# Substitutions in a nanobody against a Bacteroidota DUF2490 protein

The target is a DUF2490 domain-containing protein from Bacteroidota.

Target sequence: MLRTSLFLFLGILFYCNGFAQIAPPGLGETNTAGWFAFGIKQKLNKKETLQSTSFAGLGTISNPDNANLFQKPSIYVVTEEITHHFKPNWKYSLAASYRWQNKYKTAAPYELDNPKARQEIRFYGKFTYLKSFEKMAYSFTYRPELRFFYNPDFSLPEETTEFRSRLKAQIAFTVNSLKTHKIIAATEALFATNKTEQWDKLKYKESRLSLYYSIAIPKQKITLNMGYMNNILGKKFSKCVHYIAFDVVLKNPFSKK

Starting nanobody, numbered sequentially: QWQLVESGGGLVQAGGSLRLSCTASGFDFSLAYMGWYRQTAGNEREWVAWINGNGGTSYADSVKGRFTISRDNAKNTVYLQMNSLKPEDTAVYYCAATSPLDIFDRTFDYWGQGTPVTVSS

Backbone model:
Amino acid sequence: MLRTSLFLFLGILFYCNGFAQIAPPGLGETNTAGWFAFGIKQKLNKKETLQSTSFAGLGTISNPDNANLFQKPSIYVVTEEITHHFKPNWKYSLAASYRWQNKYKTAAPYELDNPKARQEIRFYGKFTYLKSFEKMAYSFTYRPELRFFYNPDFSLPEETTEFRSRLKAQIAFTVNSLKTHKIIAATEALFATNKTEQWDKLKYKESRLSLYYSIAIPKQKITLNMGYMNNILGKKFSKCVHYIAFDVVLKNPFSKK
Amino acid sequence: QWQLVESGGGLVQAGGSLRLSCTASGFDFSLAYMGWYRQTAGNEREWVAWINGNGGTSYADSVKGRFTISRDNAKNTVYLQMNSLKPEDTAVYYCAATSPLDIFDRTFDYWGQGTPVTVSS
Repeated sequence: MLRTSLFLFLGILFYCNGFAQIAPPGLGETNTAGWFAFGIKQKLNKKETLQSTSFAGLGTISNPDNANLFQKPSIYVVTEEITHHFKPNWKYSLAASYRWQNKYKTAAPYELDNPKARQEIRFYGKFTYLKSFEKMAYSFTYRPELRFFYNPDFSLPEETTEFRSRLKAQIAFTVNSLKTHKIIAATEALFATNKTEQWDKLKYKESRLSLYYSIAIPKQKITLNMGYMNNILGKKFSKCVHYIAFDVVLKNPFSKK
Repeated sequence: QWQLVESGGGLVQAGGSLRLSCTASGFDFSLAYMGWYRQTAGNEREWVAWINGNGGTSYADSVKGRFTISRDNAKNTVYLQMNSLKPEDTAVYYCAATSPLDIFDRTFDYWGQGTPVTVSS
């Protein structure tokens, strides 16, 4: 039973399956990637309709020709997101994010490029429909985002700006009677337009499929999320990047019991 | 402060009916998922029914067709109408609320004190 279930799970991974909780950022063309994040979700009002989500994350990547997901550091992320639950099944968010992403050469020995990194300031919104049942919940999210890019010295690179339109569907299943363990599956499609001298056409860029296991520890106000993401790049679906992801979220650490 | 206060429990004969009430304060009741749970001595709490802010309902199989959950947002009150009661329904009944922030996560941080229900044969 367990060996059969593990074998089927591994088979699914090779065919580009999976879903996420604090989703990894896309790290470009590589073979495997790691994502590690820490976040705080803090209610902002007594009616519990406004929430801050603050997080920091670290991504690592392999070289293109191996599967060592710890080979080299790739990205550093900090984000602040404010969410408003304004109707029973609806919420929206506004957010800002800063990112530092290392750039590596595509030829062996895969050293840092020049410039060695790209900085990004990002602003995004989310509009989410969500519905919850006794043992499962689902959501659909539209995420428009605007990305501003800078060289390490804050000079402008050739590509200065990107707009992305992101569509995500997520489903969660409660797997224990205390409702502290969940399996979370998600799929997301990303469309983008970029500015170099002019804006190019809005086009499909990538999909992300993820599978997470989530563990809530209510007494300590902690949630642990572990998972896999498959990032499918380009229209031909010829390149998949495999992510292993882990995050820790504190819930309401600054509130009275 | 979030507060939930149950009432309406008591002793009833098998086949009878009873209506439980739970009055809530300290949160936006219209956005919250409200639920009823029950517990017998030595056992874990058992989910009975939920109602969302739009009035959508869900029931445990053991009570489907006999129990009805409803809400009155003007009174910040959720009800459990229990019909065709059986001795197996004997338990302490708890009102629970899920914060709007936690609807997807389904963690229950807010509980009432419980109201006992005894169904005699």

All structures and outcomes are computed rather than measured, with each effect judged by comparing predicted interfaces.

## L31I + G53P + L101F + T107P

This mutant is predicted to bind more weakly than the starting design, which is the initial reference. In the reference, binder L31 rests on target T49, K87 and P88, while L101 in CDR3 lies among target K43, E48, T49, Q51 and H85. Both side chains change shape, and the prolines restrict the backbone of CDR2 and CDR3. The mutant cannot be placed reliably, so the cause is unresolved.

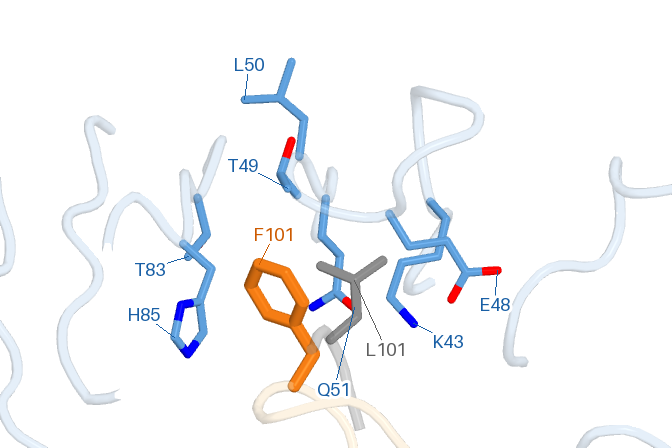
L101F, with the old side chain in gray, the new one in orange, and target residues including K43, Q51 and H85 in blue. Dashes in these pictures mark polar contacts in a single prediction; some don't hold up in repeat predictions, and the text doesn't count them.

## S99G + L101Y + R106N + F108P

These CDR3 substitutions come out behind in the prediction. Binder S99 normally hydrogen-bonds to target E48, and binder R106 to target S132, F133 and E134. Glycine removes the hydroxyl and asparagine lacks arginine's reach, so those bonds may be lost, though there is no dependable model to confirm it.

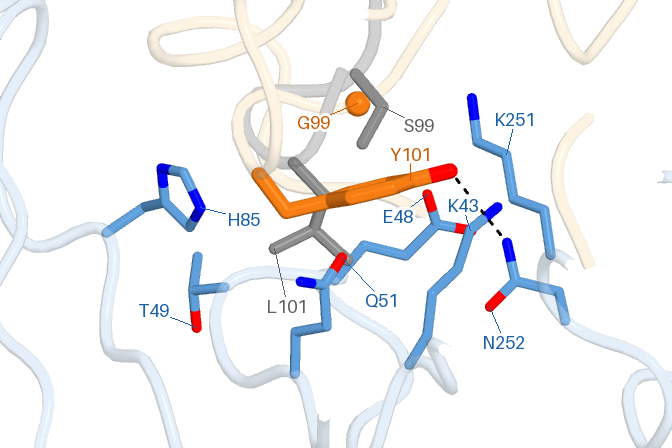
L101Y and S99G beside target K43, E48, T49 and H85.

## L31N + N54A + S99T + P100N

The combination is predicted to be harmful. In the reference, binder L31 and N54 both touch target P88, N54 hydrogen-bonds to target N89, and binder P100 sits against target H85. The mutant's position is uncertain, but giving up a hydrophobic leucine, a bonding amide and a rigid proline could loosen this patch.

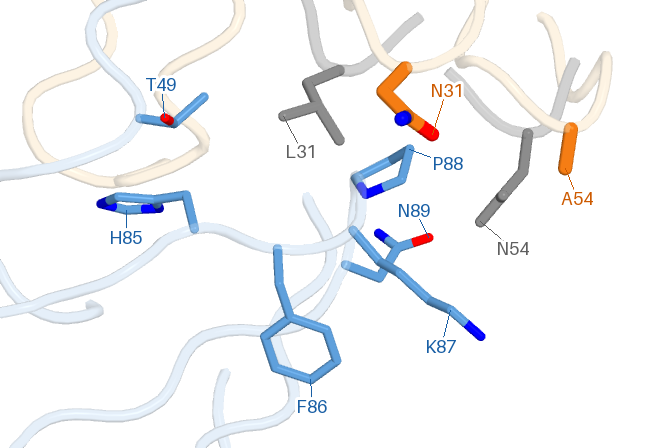
L31N and N54A with target H85, K87, P88 and N89.

## S99R + R106K

This pair is predicted to weaken binding. Arginine at binder position 99 might attract target E48, but it is much bulkier than the serine bonded there. Lysine at 106 keeps the positive charge near target K179 while offering fewer hydrogen-bond donors to target S132 through E134. With no reliable pose, either explanation is tentative.

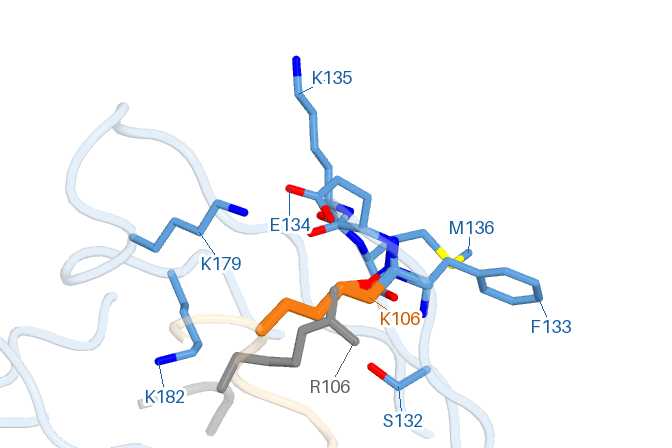
R106K near target S132, F133, E134 and K179.

## F27G + N52Q + S99R + L101N

The prediction puts this mutant behind. Binder F27 and N52 only graze target K47 and K131, respectively, whereas binder L101 is well surrounded and S99 bonds to target E48. The CDR3 changes are plausible causes, although glycine at 27 could also unsettle CDR1. No clear binding mode emerges.

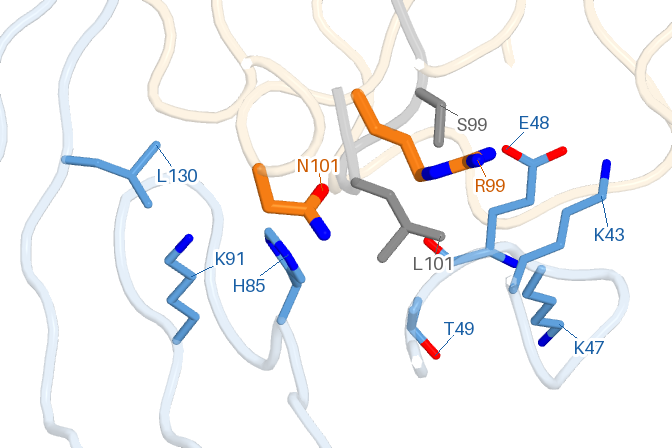
L101N and S99R, overlaid on the earlier design's pose, with target K43, E48, T49 and H85.

## Y33S + W50F + I103T + F108Q

Weaker binding is predicted. Binder Y33, W50 and I103 together cover target L130 and S132 through E134, and each becomes smaller. Reduced coverage of that strand and loop is a reasonable inference, but the mutant's own contacts cannot be established.

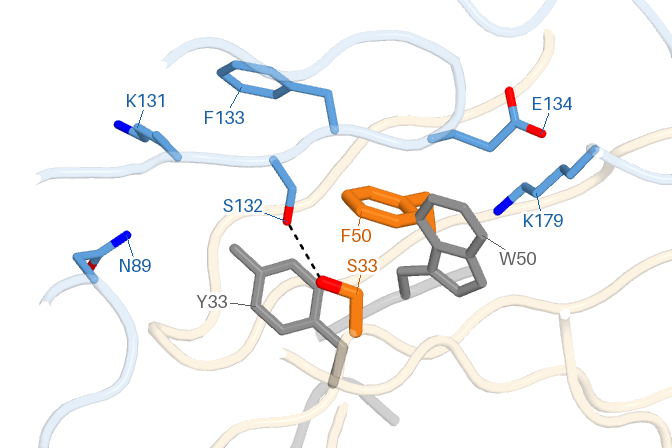
W50F and Y33S with target K131, S132, F133 and E134.

## G53P + R106N + T107G + F108L

This mutant comes out ahead in the prediction and becomes the reference. The pose shifts: binder residue 106 leaves target S132 through E134 and, as asparagine, hydrogen-bonds to target S214 and, through its backbone, T223. Removing arginine may also relieve repulsion from target K179. Binder P53 rests on target P88, which glycine only brushed, and binder L108 finds target P218. Binder S99 loses its bond to target E48.

G107 makes little contact but may let CDR3 rearrange. G53P and R106N both appeared in losing mutants, so any benefit from them seems to depend on the accompanying substitutions.

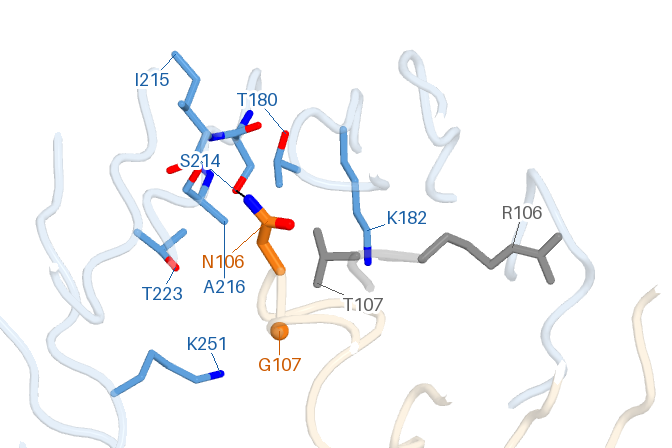
R106N and T107G, with the earlier binder overlaid on the mutant's pose, near target K182, S214 and T223.

## D28L + N54A

Together these are predicted to be harmful. Binder D28 in CDR1 lies against target K47 and T49, with a backbone hydrogen bond to K47. Leucine could keep that bond but may suit the polar surroundings less well, while alanine at 54 cannot supply an amide to target N89. The modelled complex is too uncertain to separate these effects.

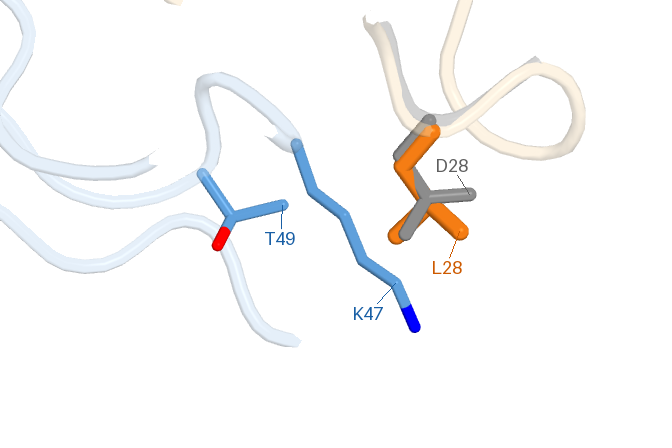
D28L beside target K47 and T49.

## L31I + N54S + L101F + G107P

This set is predicted to weaken binding greatly, and it yields no trustworthy pose. It alters binder L31 and N54 around target P88, and enlarges binder L101 beside target H85. Proline at 107 may also forbid a CDR3 conformation that glycine allows, although its effect is not isolated.

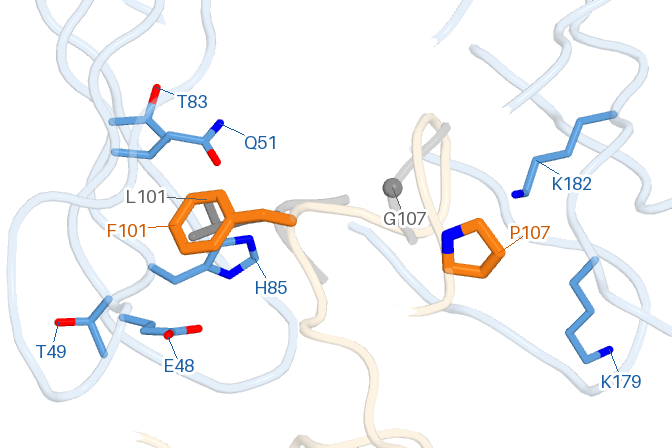
L101F and G107P with target Q51, H85, K179 and K182.

## N54G + L108F

The pair falls behind the reference in the prediction. Binder G54 gives up asparagine's contacts with target P88 and N89, and binder F108 fails to keep leucine's contact with target P218. Framework W111 also parts from target L178. Both substituted sites lose contact, so neither can take all the blame.

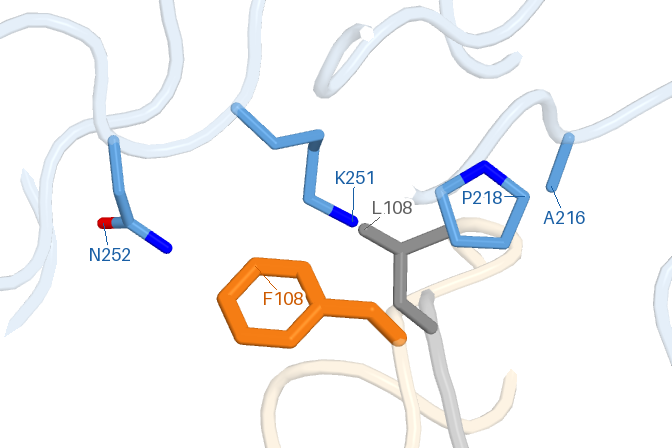
L108F with target A216, P218 and K251.

## D28T + T98E + L101F + D105N

These substitutions are predicted to strengthen binding, and all enter the reference. Where binder T98 hardly reached target K179, E98 forms salt bridges with target K179 and K182 and a hydrogen bond to S132. Binder F101 keeps leucine's neighbors and adds target L50. Binder T28 preserves the backbone bond to target K47.

Binder N105 trades a salt bridge with target K41 for hydrogen bonds to target Q21 and T223, while binder N106 lets go of target S214. An acid beside the lysines is an appealing explanation for the gain, but remains an inference. L101F, present in two losing mutants, is evidently acceptable in this setting.

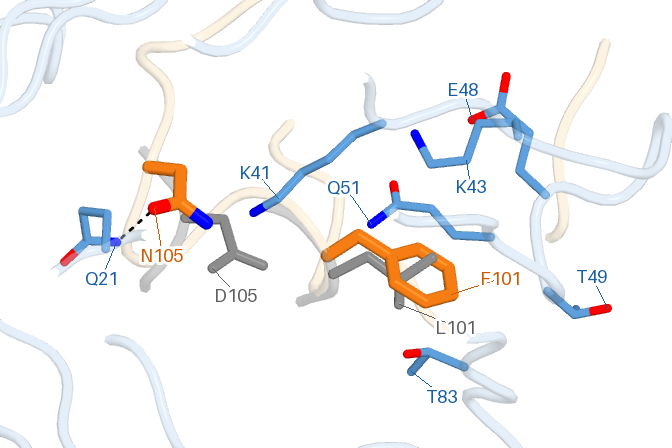
L101F and D105N with target Q21, K41, K43, Q51 and T83.

## T28D + E98G + F104W + L108F

This mutant comes out far behind in the prediction. Glycine removes the carboxylate behind binder E98's salt bridges. Binder F104 fits against target A137 through S139, Q170 through A172 and I184, where tryptophan may be too large. Binder L108, which now lies on target L178 and K179, also grows. The mutant's placement is too doubtful to show which matters most.

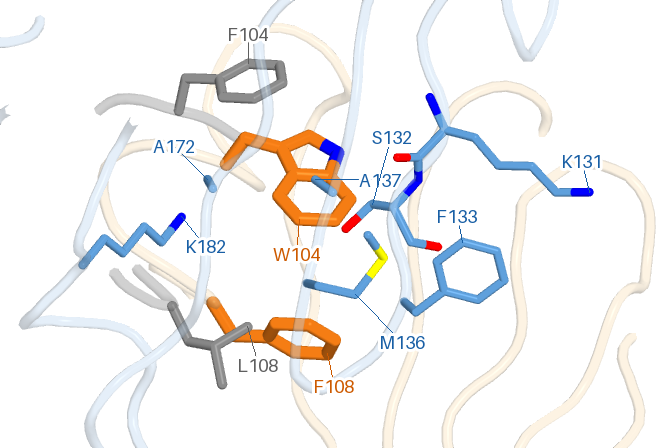
F104W and L108F, overlaid on the earlier design's pose, with target F133, A137, A172 and K182.

## F27Y + Y33L + G107E + L108Y

A large loss of binding is predicted. In the reference, binder F27 touches target E48 and binder Y33 touches target S132, while binder G107 and L108 pair backbone to backbone with target K179 and L178. Larger side chains might disrupt that close pairing despite glutamate's complementary charge, though no convincing pose is available to check.

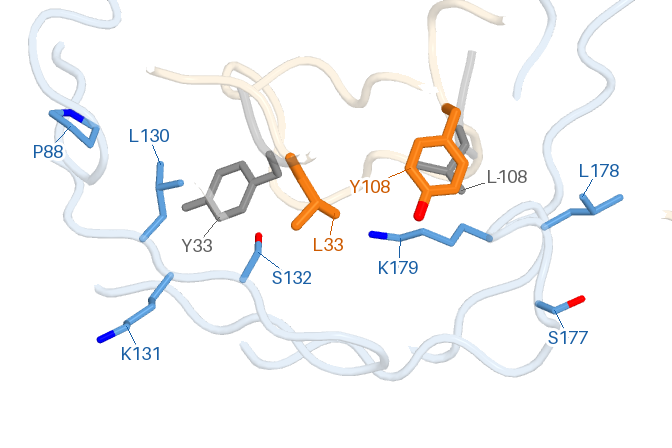
Y33L and L108Y with target K131, S132, L178 and K179.

## F27Y + P53T + I103R + L108I

These changes are predicted to be very harmful. Binder I103 lies on target L130 and S132 with its backbone bonded to target K182, so arginine would bring positive charge to a partly hydrophobic site near a lysine. The proline against target P88 also disappears, and branching at binder 108 moves closer to the paired backbone. The resulting contacts are unknown.

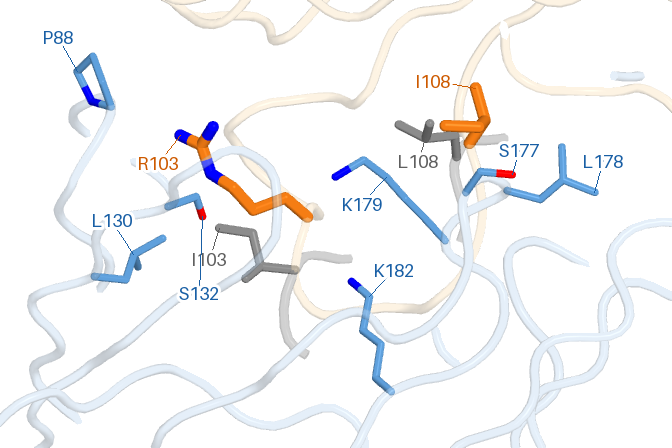
I103R and L108I with target L130, S132, L178 and K182.

## N52D + N106W

This pair is predicted to be helpful and is carried forward. Binder D52 turns a marginal contact with target K131 into a salt bridge. Binder W106 keeps the backbone bond to target K182 and exchanges a hydrogen bond to target T223 for broad packing across K221, I222, T223 and K251. Charge pairing, added surface or both apparently outweigh the losses, which include the salt bridge from binder E98 to target K182.

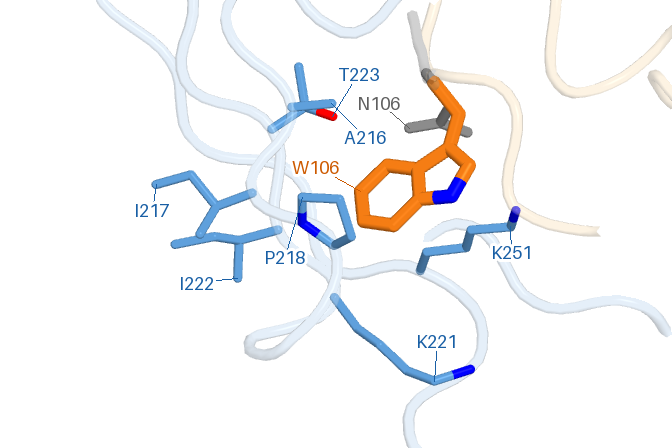
N106W with target K221, I222, T223 and K251.

## The final design and what the target favors

The best design carries D28T + N52D + G53P + T98E + L101F + D105N + R106W + T107G + F108L. It comes out far ahead of the start in the prediction, with a moderately confident interface.

Final sequence: QWQLVESGGGLVQAGGSLRLSCTASGFTFSLAYMGWYRQTAGNEREWVAWIDPNGGTSYADSVKGRFTISRDNAKNTVYLQMNSLKPEDTAVYYCAAESPFDIFNWGLDYWGQGTPVTVSS

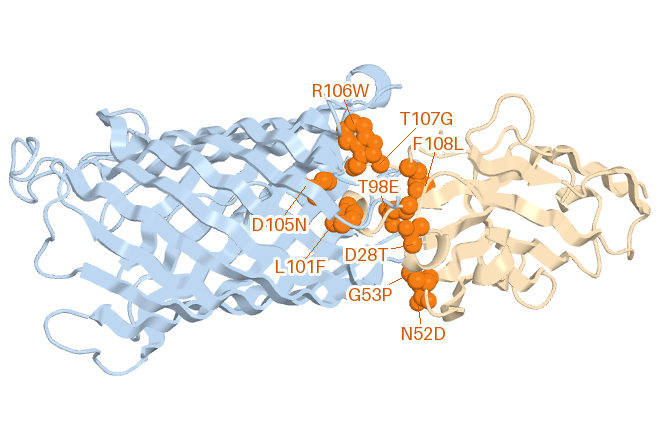
The final complex, with the target in pale blue, the binder in pale orange and side chains that differ from the start as orange spheres.

The predictions favor acidic binder residues facing this lysine-rich surface: D52 at target K131, E98 at target K179, D102 at target K43 and K251, and D109 at target K251. They also favor large hydrophobic side chains in CDR3, with F101 near target H85, F104 over target A137 and A172, and W106 along target K221 through T223. Binder I103, a flexible G107 and L108 suit the close approach to target L178 through K182.

Outside CDR3, the preferred designs keep binder L31, P53 and N54 around target P88, and aromatic Y33 and W50 beside target S132. Mutants that replace binder N54, shrink those aromatics, make position 103 polar or charged, or put proline at 107 or 108 all come out behind, so the predictions favor avoiding these changes. Every substitution was tested alongside others, so the evidence supports the combinations more firmly than any single residue.